Designing a minibinder against a DUF2087 domain-containing protein

The target, a DUF2087 domain-containing protein from Bacillota: MDQSHIITESETEKILGNYFKDGLDGKIETIPSKEKRKIILLQHIVKRFDQTKRYTEKEINEVLKGVHADYVSLRRYLIEYGFFDRNNDGSEYWMKH

The starting binder, 85 residues long: NKELAERLFKFLEKLYDEFTTPMFQFKSNPSRERYEKALEAYNIFMGVYKALLASGIMTEEQLKQMNYFAKTANRFMKKAKKIIQ

Here is the predicted structure of the unmutated complex.
């Protein structure tokens, strides 16, 4: 088993609890710097989105404002880590499968 | 004018987004060249931010969000400057 497959649901819950101090549907104060923690948080954050919907930038920003005040960085992370894709002019965003 | 304030806020948001490109590149592999690119985008963003702050037309919600962007950019630039010194 490699390292990426041994993260337990309990370990994930601990990491999420450390960042989502007001509940898993609330805000975080800090976006993690460590890659593993960041991926875990982003995997949870994408659950707030409809996988069948194409979002405008305004719509994705409104969802991410519920997570952190730096929703622009969160949006960029979602693209960079492969959770979302967008067209060249940024007019549409959609979840990658 | 509420429509004007919204258009200017969107413009500032886009400038912040453009700043995050060199910010992320610097974070991934720090260098003086990447610092200077971030500084260039930072100065453009901060110039517009200060103008909008002074304008008196931004809503309380817009001001709060603008200030978060500026605080984030300022914090990054401080850290980045220390790294390359």
């Amino acid at each position: 088993m490699d390292q990426s497959h041994i993260i337990t649901e309990s370990e994930t819950e601990k990491i999420l609890g450390n960042y989502f101090k007001d509940g898993l549907d609330g805000k975080i104060e800090t976006i993690p710097s460590k890659e593993k923690r960041k991926i875990i948080l982003l995997q949870h954050i994408v659950k707030r989105f409809d996988q069948t919907k194409r979002y405008t930038e305004k719509e994705i920003n409104e969802v991410l404002k519920g997570v952190h005040a730096d929703y622009v960085s969160l949006r960029r992370y979602l693209i960079e880590y492969g959770f979302f894709d967008r067209n060249n002019d940024g007019s549409e965003y959609w979840m990658k499968h | 004018n509420k429509e004007l304030a919204e258009r200017l806020f969107k413009f500032l948001e886009k400038l912040y987004d453009e700043f995050t490109t060199p910010m992320f590149q610097f974070k991934s592999n720090p260098s003086r060249e990447r610092y200077e690119k971030a500084l260039e985008a930072y100065n453009i963003f901060m110039g517009v931010y200060k103008a909008l702050l002074a304008s008196g037309i931004m809503t309380e919600e817009q001001l709060k969000q603008m200030n978060y962007f500026a605080k984030t950019a300022n914090r990054f630039m401080k850290k980045a400057k220390k790294i390359i010194q």

The site is mostly helical. At its center, the target's loop residues Ala69 and Asp70 lead into a helix bearing Tyr71, Val72, Ser73, Arg75, Arg76, Tyr77 and Glu80, with Glu57 and Asn61 nearby. The binder meets this mix of nonpolar and charged groups with its first and third helices.

All structures here are computed, so every effect on binding is a prediction and not a measurement. Each candidate is made from the best design so far, called the template, and compared with it.

1. What does valine do in place of Glu13? This glutamate, on the binder's first helix, hydrogen bonds to target Asn61 and Tyr71 but lies near the similarly charged Glu57. Result: Predicted affinity falls. The candidate cannot be placed reliably on the target. Valine removes the charge repulsion, but the loss of reach and hydrogen bonding probably costs more.

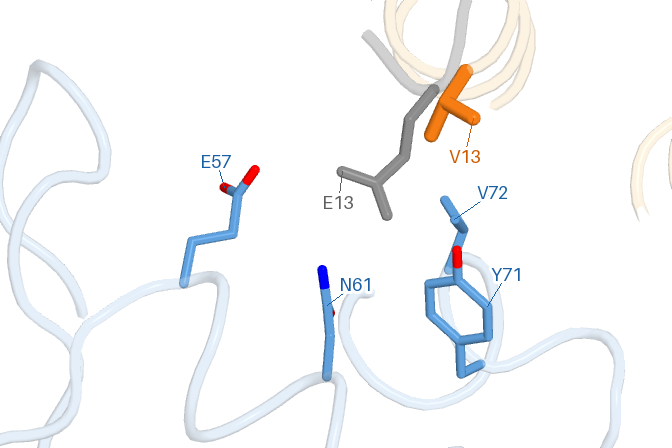
Valine (orange) in place of binder Glu13 (gray), with target Glu57, Asn61, Tyr71 and Val72 in blue. Each close-up shows one of several predicted models, with close polar atoms joined by dashes; the text counts only contacts that most of the models share.

2. How does lysine fare in place of Tyr68, which rests against target Ala69 from the binder's third helix? Result: The change is predicted to diminish binding. No dependable bound arrangement emerges. A positive charge may be unwelcome beside this loop, though the original contact does not show why.

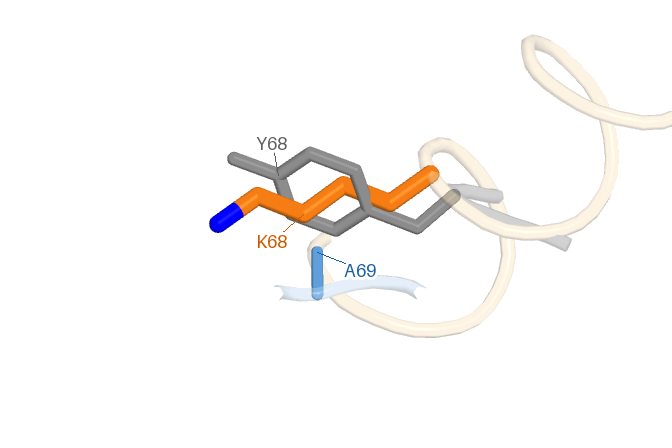
Lysine in place of binder Tyr68, beside target Ala69.

3. What about isoleucine in place of binder Tyr68, setting a branched hydrocarbon where the ring meets target Ala69? Result: This change is predicted to be neutral, and the template keeps tyrosine. Isoleucine also lies against Ala69, which suggests that the contact does not require an aromatic ring.

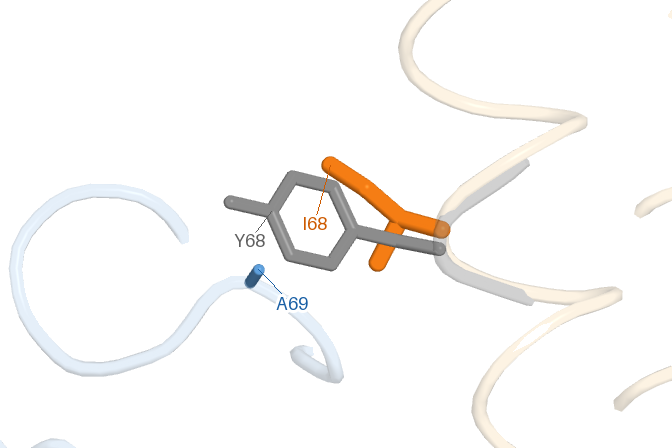
Isoleucine in place of binder Tyr68, beside target Ala69.

4. And glutamate in place of binder Tyr68, bringing a negative charge to the same contact with target Ala69? Result: Predicted affinity holds about level, so the template stays. Glutamate still touches Ala69, presumably through the carbon part of its side chain. Quite different residues can evidently supply this contact.

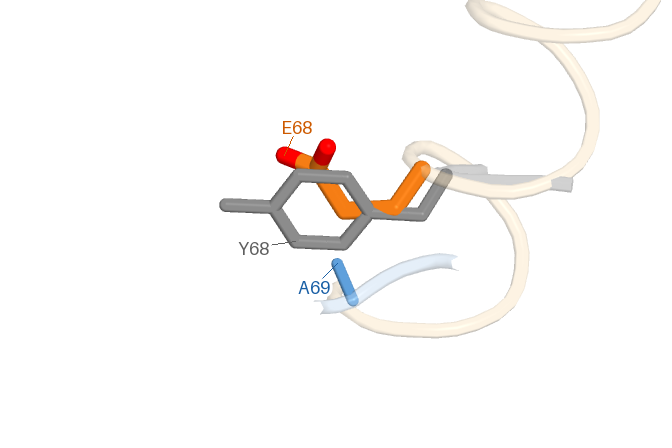
Glutamate in place of binder Tyr68, beside target Ala69.

5. What happens with serine in place of Thr20, a residue of the binder's first helix that hydrogen bonds to target Arg76? Result: Predicted binding is essentially unchanged, and threonine remains. Serine keeps the hydrogen bond and sits against Arg76. The hydroxyl common to both residues seems to matter more than threonine's extra methyl group.

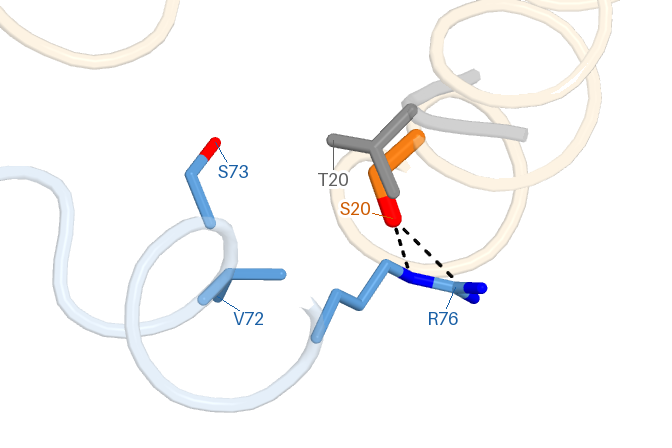
Serine in place of binder Thr20, with target Val72, Ser73 and Arg76.

6. Phe9, on the binder's first helix, only grazes target Tyr71. What follows from serine in its place? Result: Predicted affinity falls sharply, and the modeled complex becomes uncertain. So slight a contact does not explain the loss. The large nonpolar ring may support the binder's own helical packing, a job that a small polar residue would do poorly.

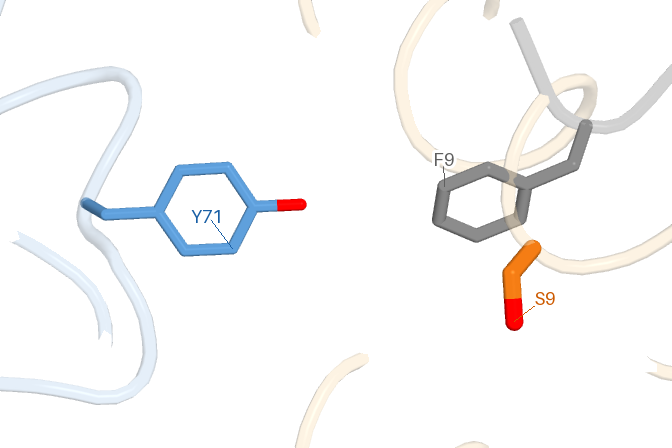
Serine in place of binder Phe9, near target Tyr71.

7. What is the effect of isoleucine in place of Tyr16? From the binder's first helix, this tyrosine hydrogen bonds to target Asp70 and lies against both Asp70 and Val72. Result: The change is predicted to be strongly deleterious. No convincing binding position is found. Isoleucine is nonpolar enough to suit Val72, but it has no hydroxyl for Asp70 and probably cannot cover the same surface as the ring.

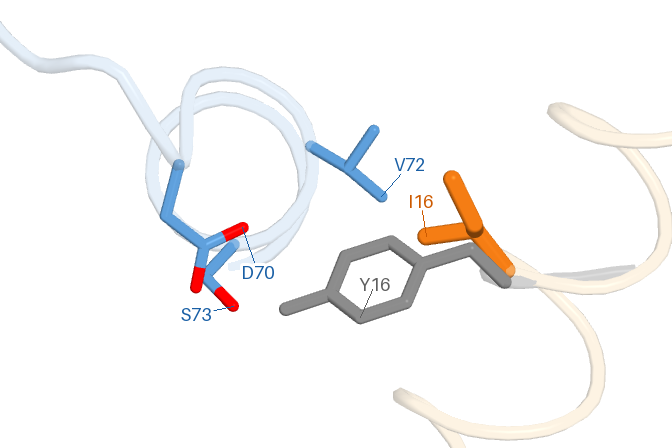
Isoleucine in place of binder Tyr16, overlaid on the template's pose, with target Asp70, Val72 and Ser73.

8. How does isoleucine fare in place of Gln65? This glutamine, on the binder's third helix, hydrogen bonds to the backbone of target Ala69 and touches Tyr71. Result: Predicted affinity rises, and the candidate becomes the template. Ile65 gives up the hydrogen bond but stays against Tyr71, whose ring probably favors a nonpolar neighbor.

Contacts also shift elsewhere. Binder Lys27 gains a hydrogen bond to target Tyr77, and binder Phe69 now meets target Asp70. Binder Phe24 loses touch with target Ser73, while binder Lys10 comes near another positive charge, target Lys58.

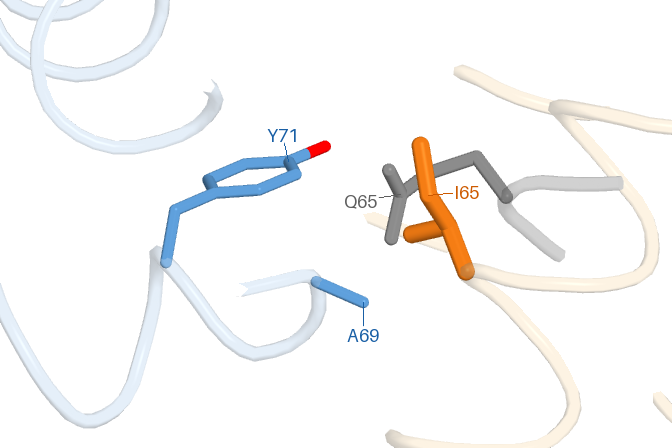
Isoleucine in place of binder Gln65, with target Ala69 and Tyr71.

9. In this template, binder Tyr16 hydrogen bonds to target Ser73 as well as Asp70, and still covers Asp70 and Val72. What does threonine do in its place? Result: It is predicted to diminish binding greatly, and the binder's placement is left in doubt. Threonine has a hydroxyl, but holds it close to the backbone. Taken with the isoleucine candidate, this suggests that the position needs tyrosine's length and broad ring to deliver a polar tip to the target.

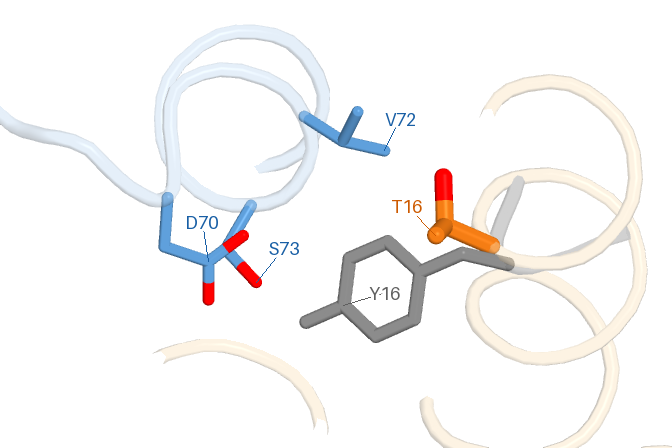
Threonine in place of binder Tyr16, overlaid on the template's pose, with target Asp70, Val72 and Ser73.

10. What comes of aspartate in place of Thr21, which hydrogen bonds to target Arg76 from the binder's first helix? Result: The change is predicted to be beneficial, and it joins Ile65 in the template. Asp21 lies against Arg76 and forms a salt bridge with it. A negative carboxylate is likely a better partner than a neutral hydroxyl for arginine's positive guanidinium group.

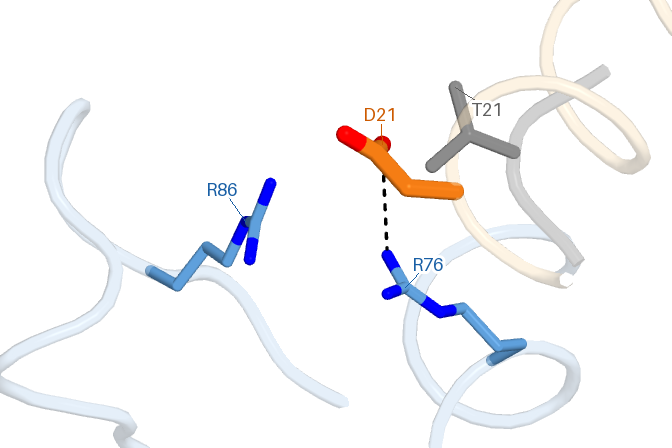
Aspartate in place of binder Thr21, with target Arg76 and Arg86.

11. What about alanine in place of binder Tyr68? In the current template, the tyrosine contacts target His68 and Ala69 and hydrogen bonds to the backbone of target Glu29. Result: Predicted affinity rises substantially, making this candidate the template. Ala68 keeps only the contact with Ala69, and elsewhere binder Lys27 comes near the similarly charged target Lys38.

These contacts do not account for the gain. Alanine favors helices, and its small size may let the third helix settle more comfortably against the target loop. That would fit the lack of predicted benefit from the larger lysine, isoleucine and glutamate, although those candidates come from an earlier template.

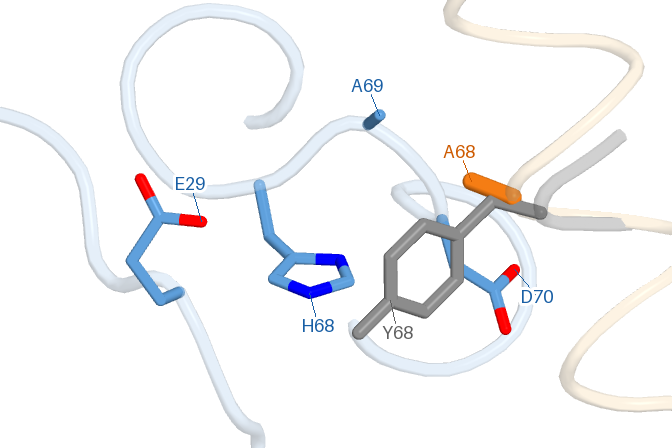
Alanine in place of binder Tyr68, with target Glu29, His68, Ala69 and Asp70.

12. What comes of aspartate in place of binder Thr20, which now nestles against target Val72 and Arg76 while hydrogen bonding to the arginine? Result: The change is predicted to be highly deleterious. The candidate has no trustworthy bound structure. Position 20 accepts threonine or serine, both neutral, whereas a carboxylate may pay heavily for shedding water beside nonpolar Val72. It could also repel the binder's own Asp17 and Asp21.

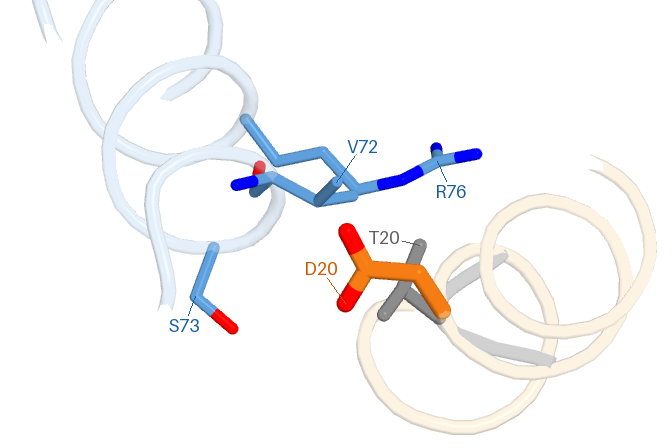
Aspartate in place of binder Thr20, overlaid on the template's pose, with target Val72, Ser73 and Arg76.

13. Lys64, on the binder's third helix, only brushes target Ala69. What follows from methionine in its place? Result: Predicted affinity hardly moves, and the template keeps lysine. Met64 makes only glancing contact with target Lys27 and Ala69, while the binder's own Lys27 is no longer close to target Lys38. The position seems too peripheral for a nonpolar side chain to bury much surface.

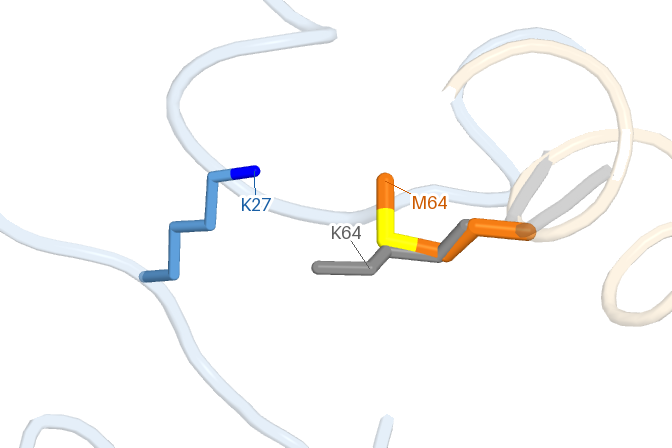
Methionine in place of binder Lys64, near target Lys27.

14. How does glutamate fare in place of binder Ile65, which leans on the ring of target Tyr71? Result: The change is predicted to diminish binding, so isoleucine stays. Glu65 touches target Lys65 and Ala69 as well as Tyr71, and binder Ala68 gains contact with target Asp70. The wider contact probably fails to repay the cost of partly burying a charge. As the comparison with glutamine also suggests, this spot appears to prefer a nonpolar residue.

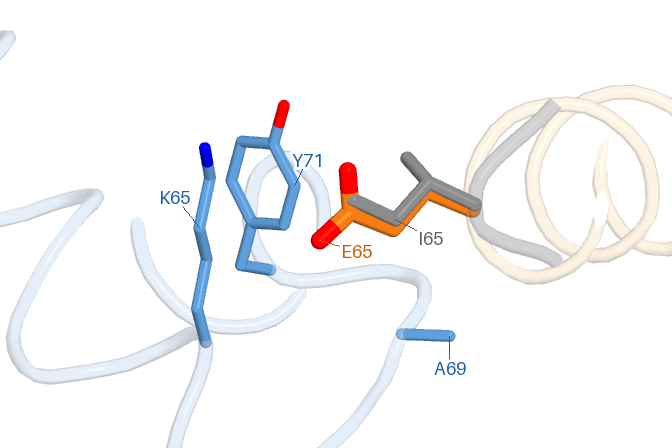
Glutamate in place of binder Ile65, with target Lys65, Ala69 and Tyr71.

15. What is the effect of lysine in place of Phe69, whose ring extends from the binder's third helix to target Asp70, Tyr71 and Val72? Result: Predicted affinity falls steeply, with no clear placement on the target. Lysine could in principle pair with Asp70, but a flexible, charged chain is probably a poor substitute for a flat nonpolar ring against Tyr71 and Val72.

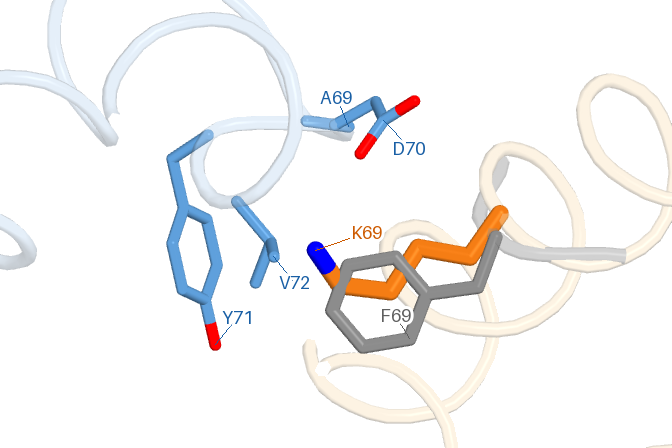
Lysine in place of binder Phe69, overlaid on the template's pose, with target Ala69, Asp70, Tyr71 and Val72.

16. And tyrosine in place of binder Phe69, adding a hydroxyl to the ring that meets target Asp70, Tyr71 and Val72? Result: This too is predicted to diminish binding greatly, and the bound arrangement is again unreliable. An aromatic ring alone is apparently not enough. The space may be too tight for the hydroxyl or, as the lysine candidate also suggests, too sheltered from water for a polar tip.

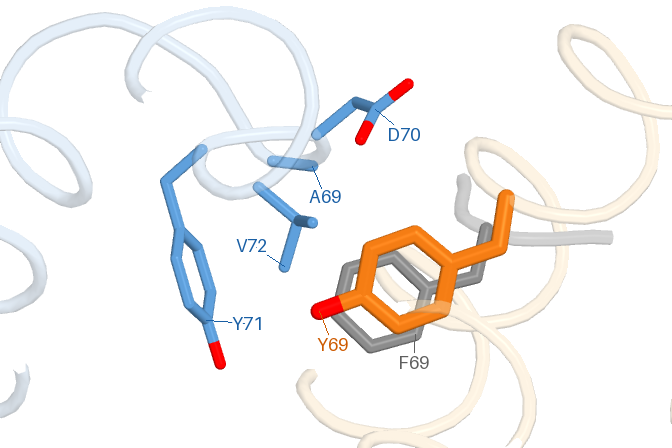
Tyrosine in place of binder Phe69, with target Ala69, Asp70, Tyr71 and Val72.

The best design overall is candidate 11, with aspartate in place of Thr21, isoleucine in place of Gln65 and alanine in place of Tyr68. Its predicted binding is far better than that of the starting binder, and its interface is modeled with confidence.

Its sequence: NKELAERLFKFLEKLYDEFTDPMFQFKSNPSRERYEKALEAYNIFMGVYKALLASGIMTEEQLKIMNAFAKTANRFMKKAKKIIQ

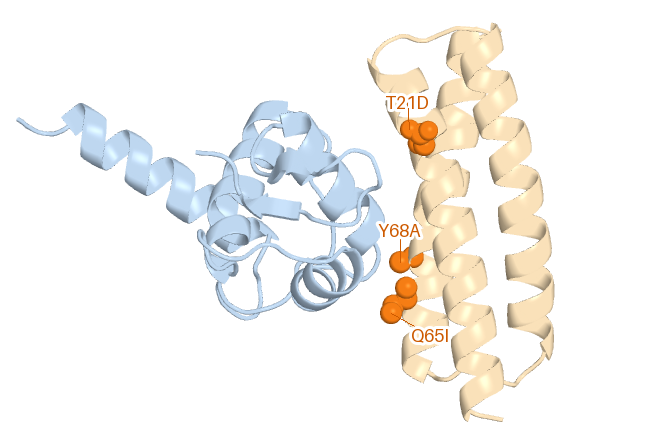
The whole final complex, with the target in pale blue, the binder in pale orange and the side chains that differ from the start as orange spheres.

What does this target want from a binder? On the first helix, the predictions favor well-placed polar groups. Binder Tyr16 covers target Val72 while hydrogen bonding to Asp70 and Ser73, and binder Glu13 hydrogen bonds to target Tyr71. Target Arg76 is best served by aspartate at binder position 21 and a small, neutral, hydroxyl-bearing residue at position 20. Binder Asp17 forms salt bridges with target Arg75 and Arg76, and binder Phe24 lies across target Arg76, Tyr77 and Glu80, though no candidate tests either position.

On the third helix, the predictions favor nonpolar side chains facing the target stretch from Ala69 to Val72: isoleucine at binder position 65, a small alanine at 68 and phenylalanine at 69. Position 64 accepts lysine or methionine about equally.

The predictions argue against shortening binder Glu13 or Tyr16, placing an acid at 20 or 65, putting lysine at 68, or giving position 69 a polar or charged tip. They also favor keeping binder Phe9, whose bulk appears to matter even though it scarcely reaches the target.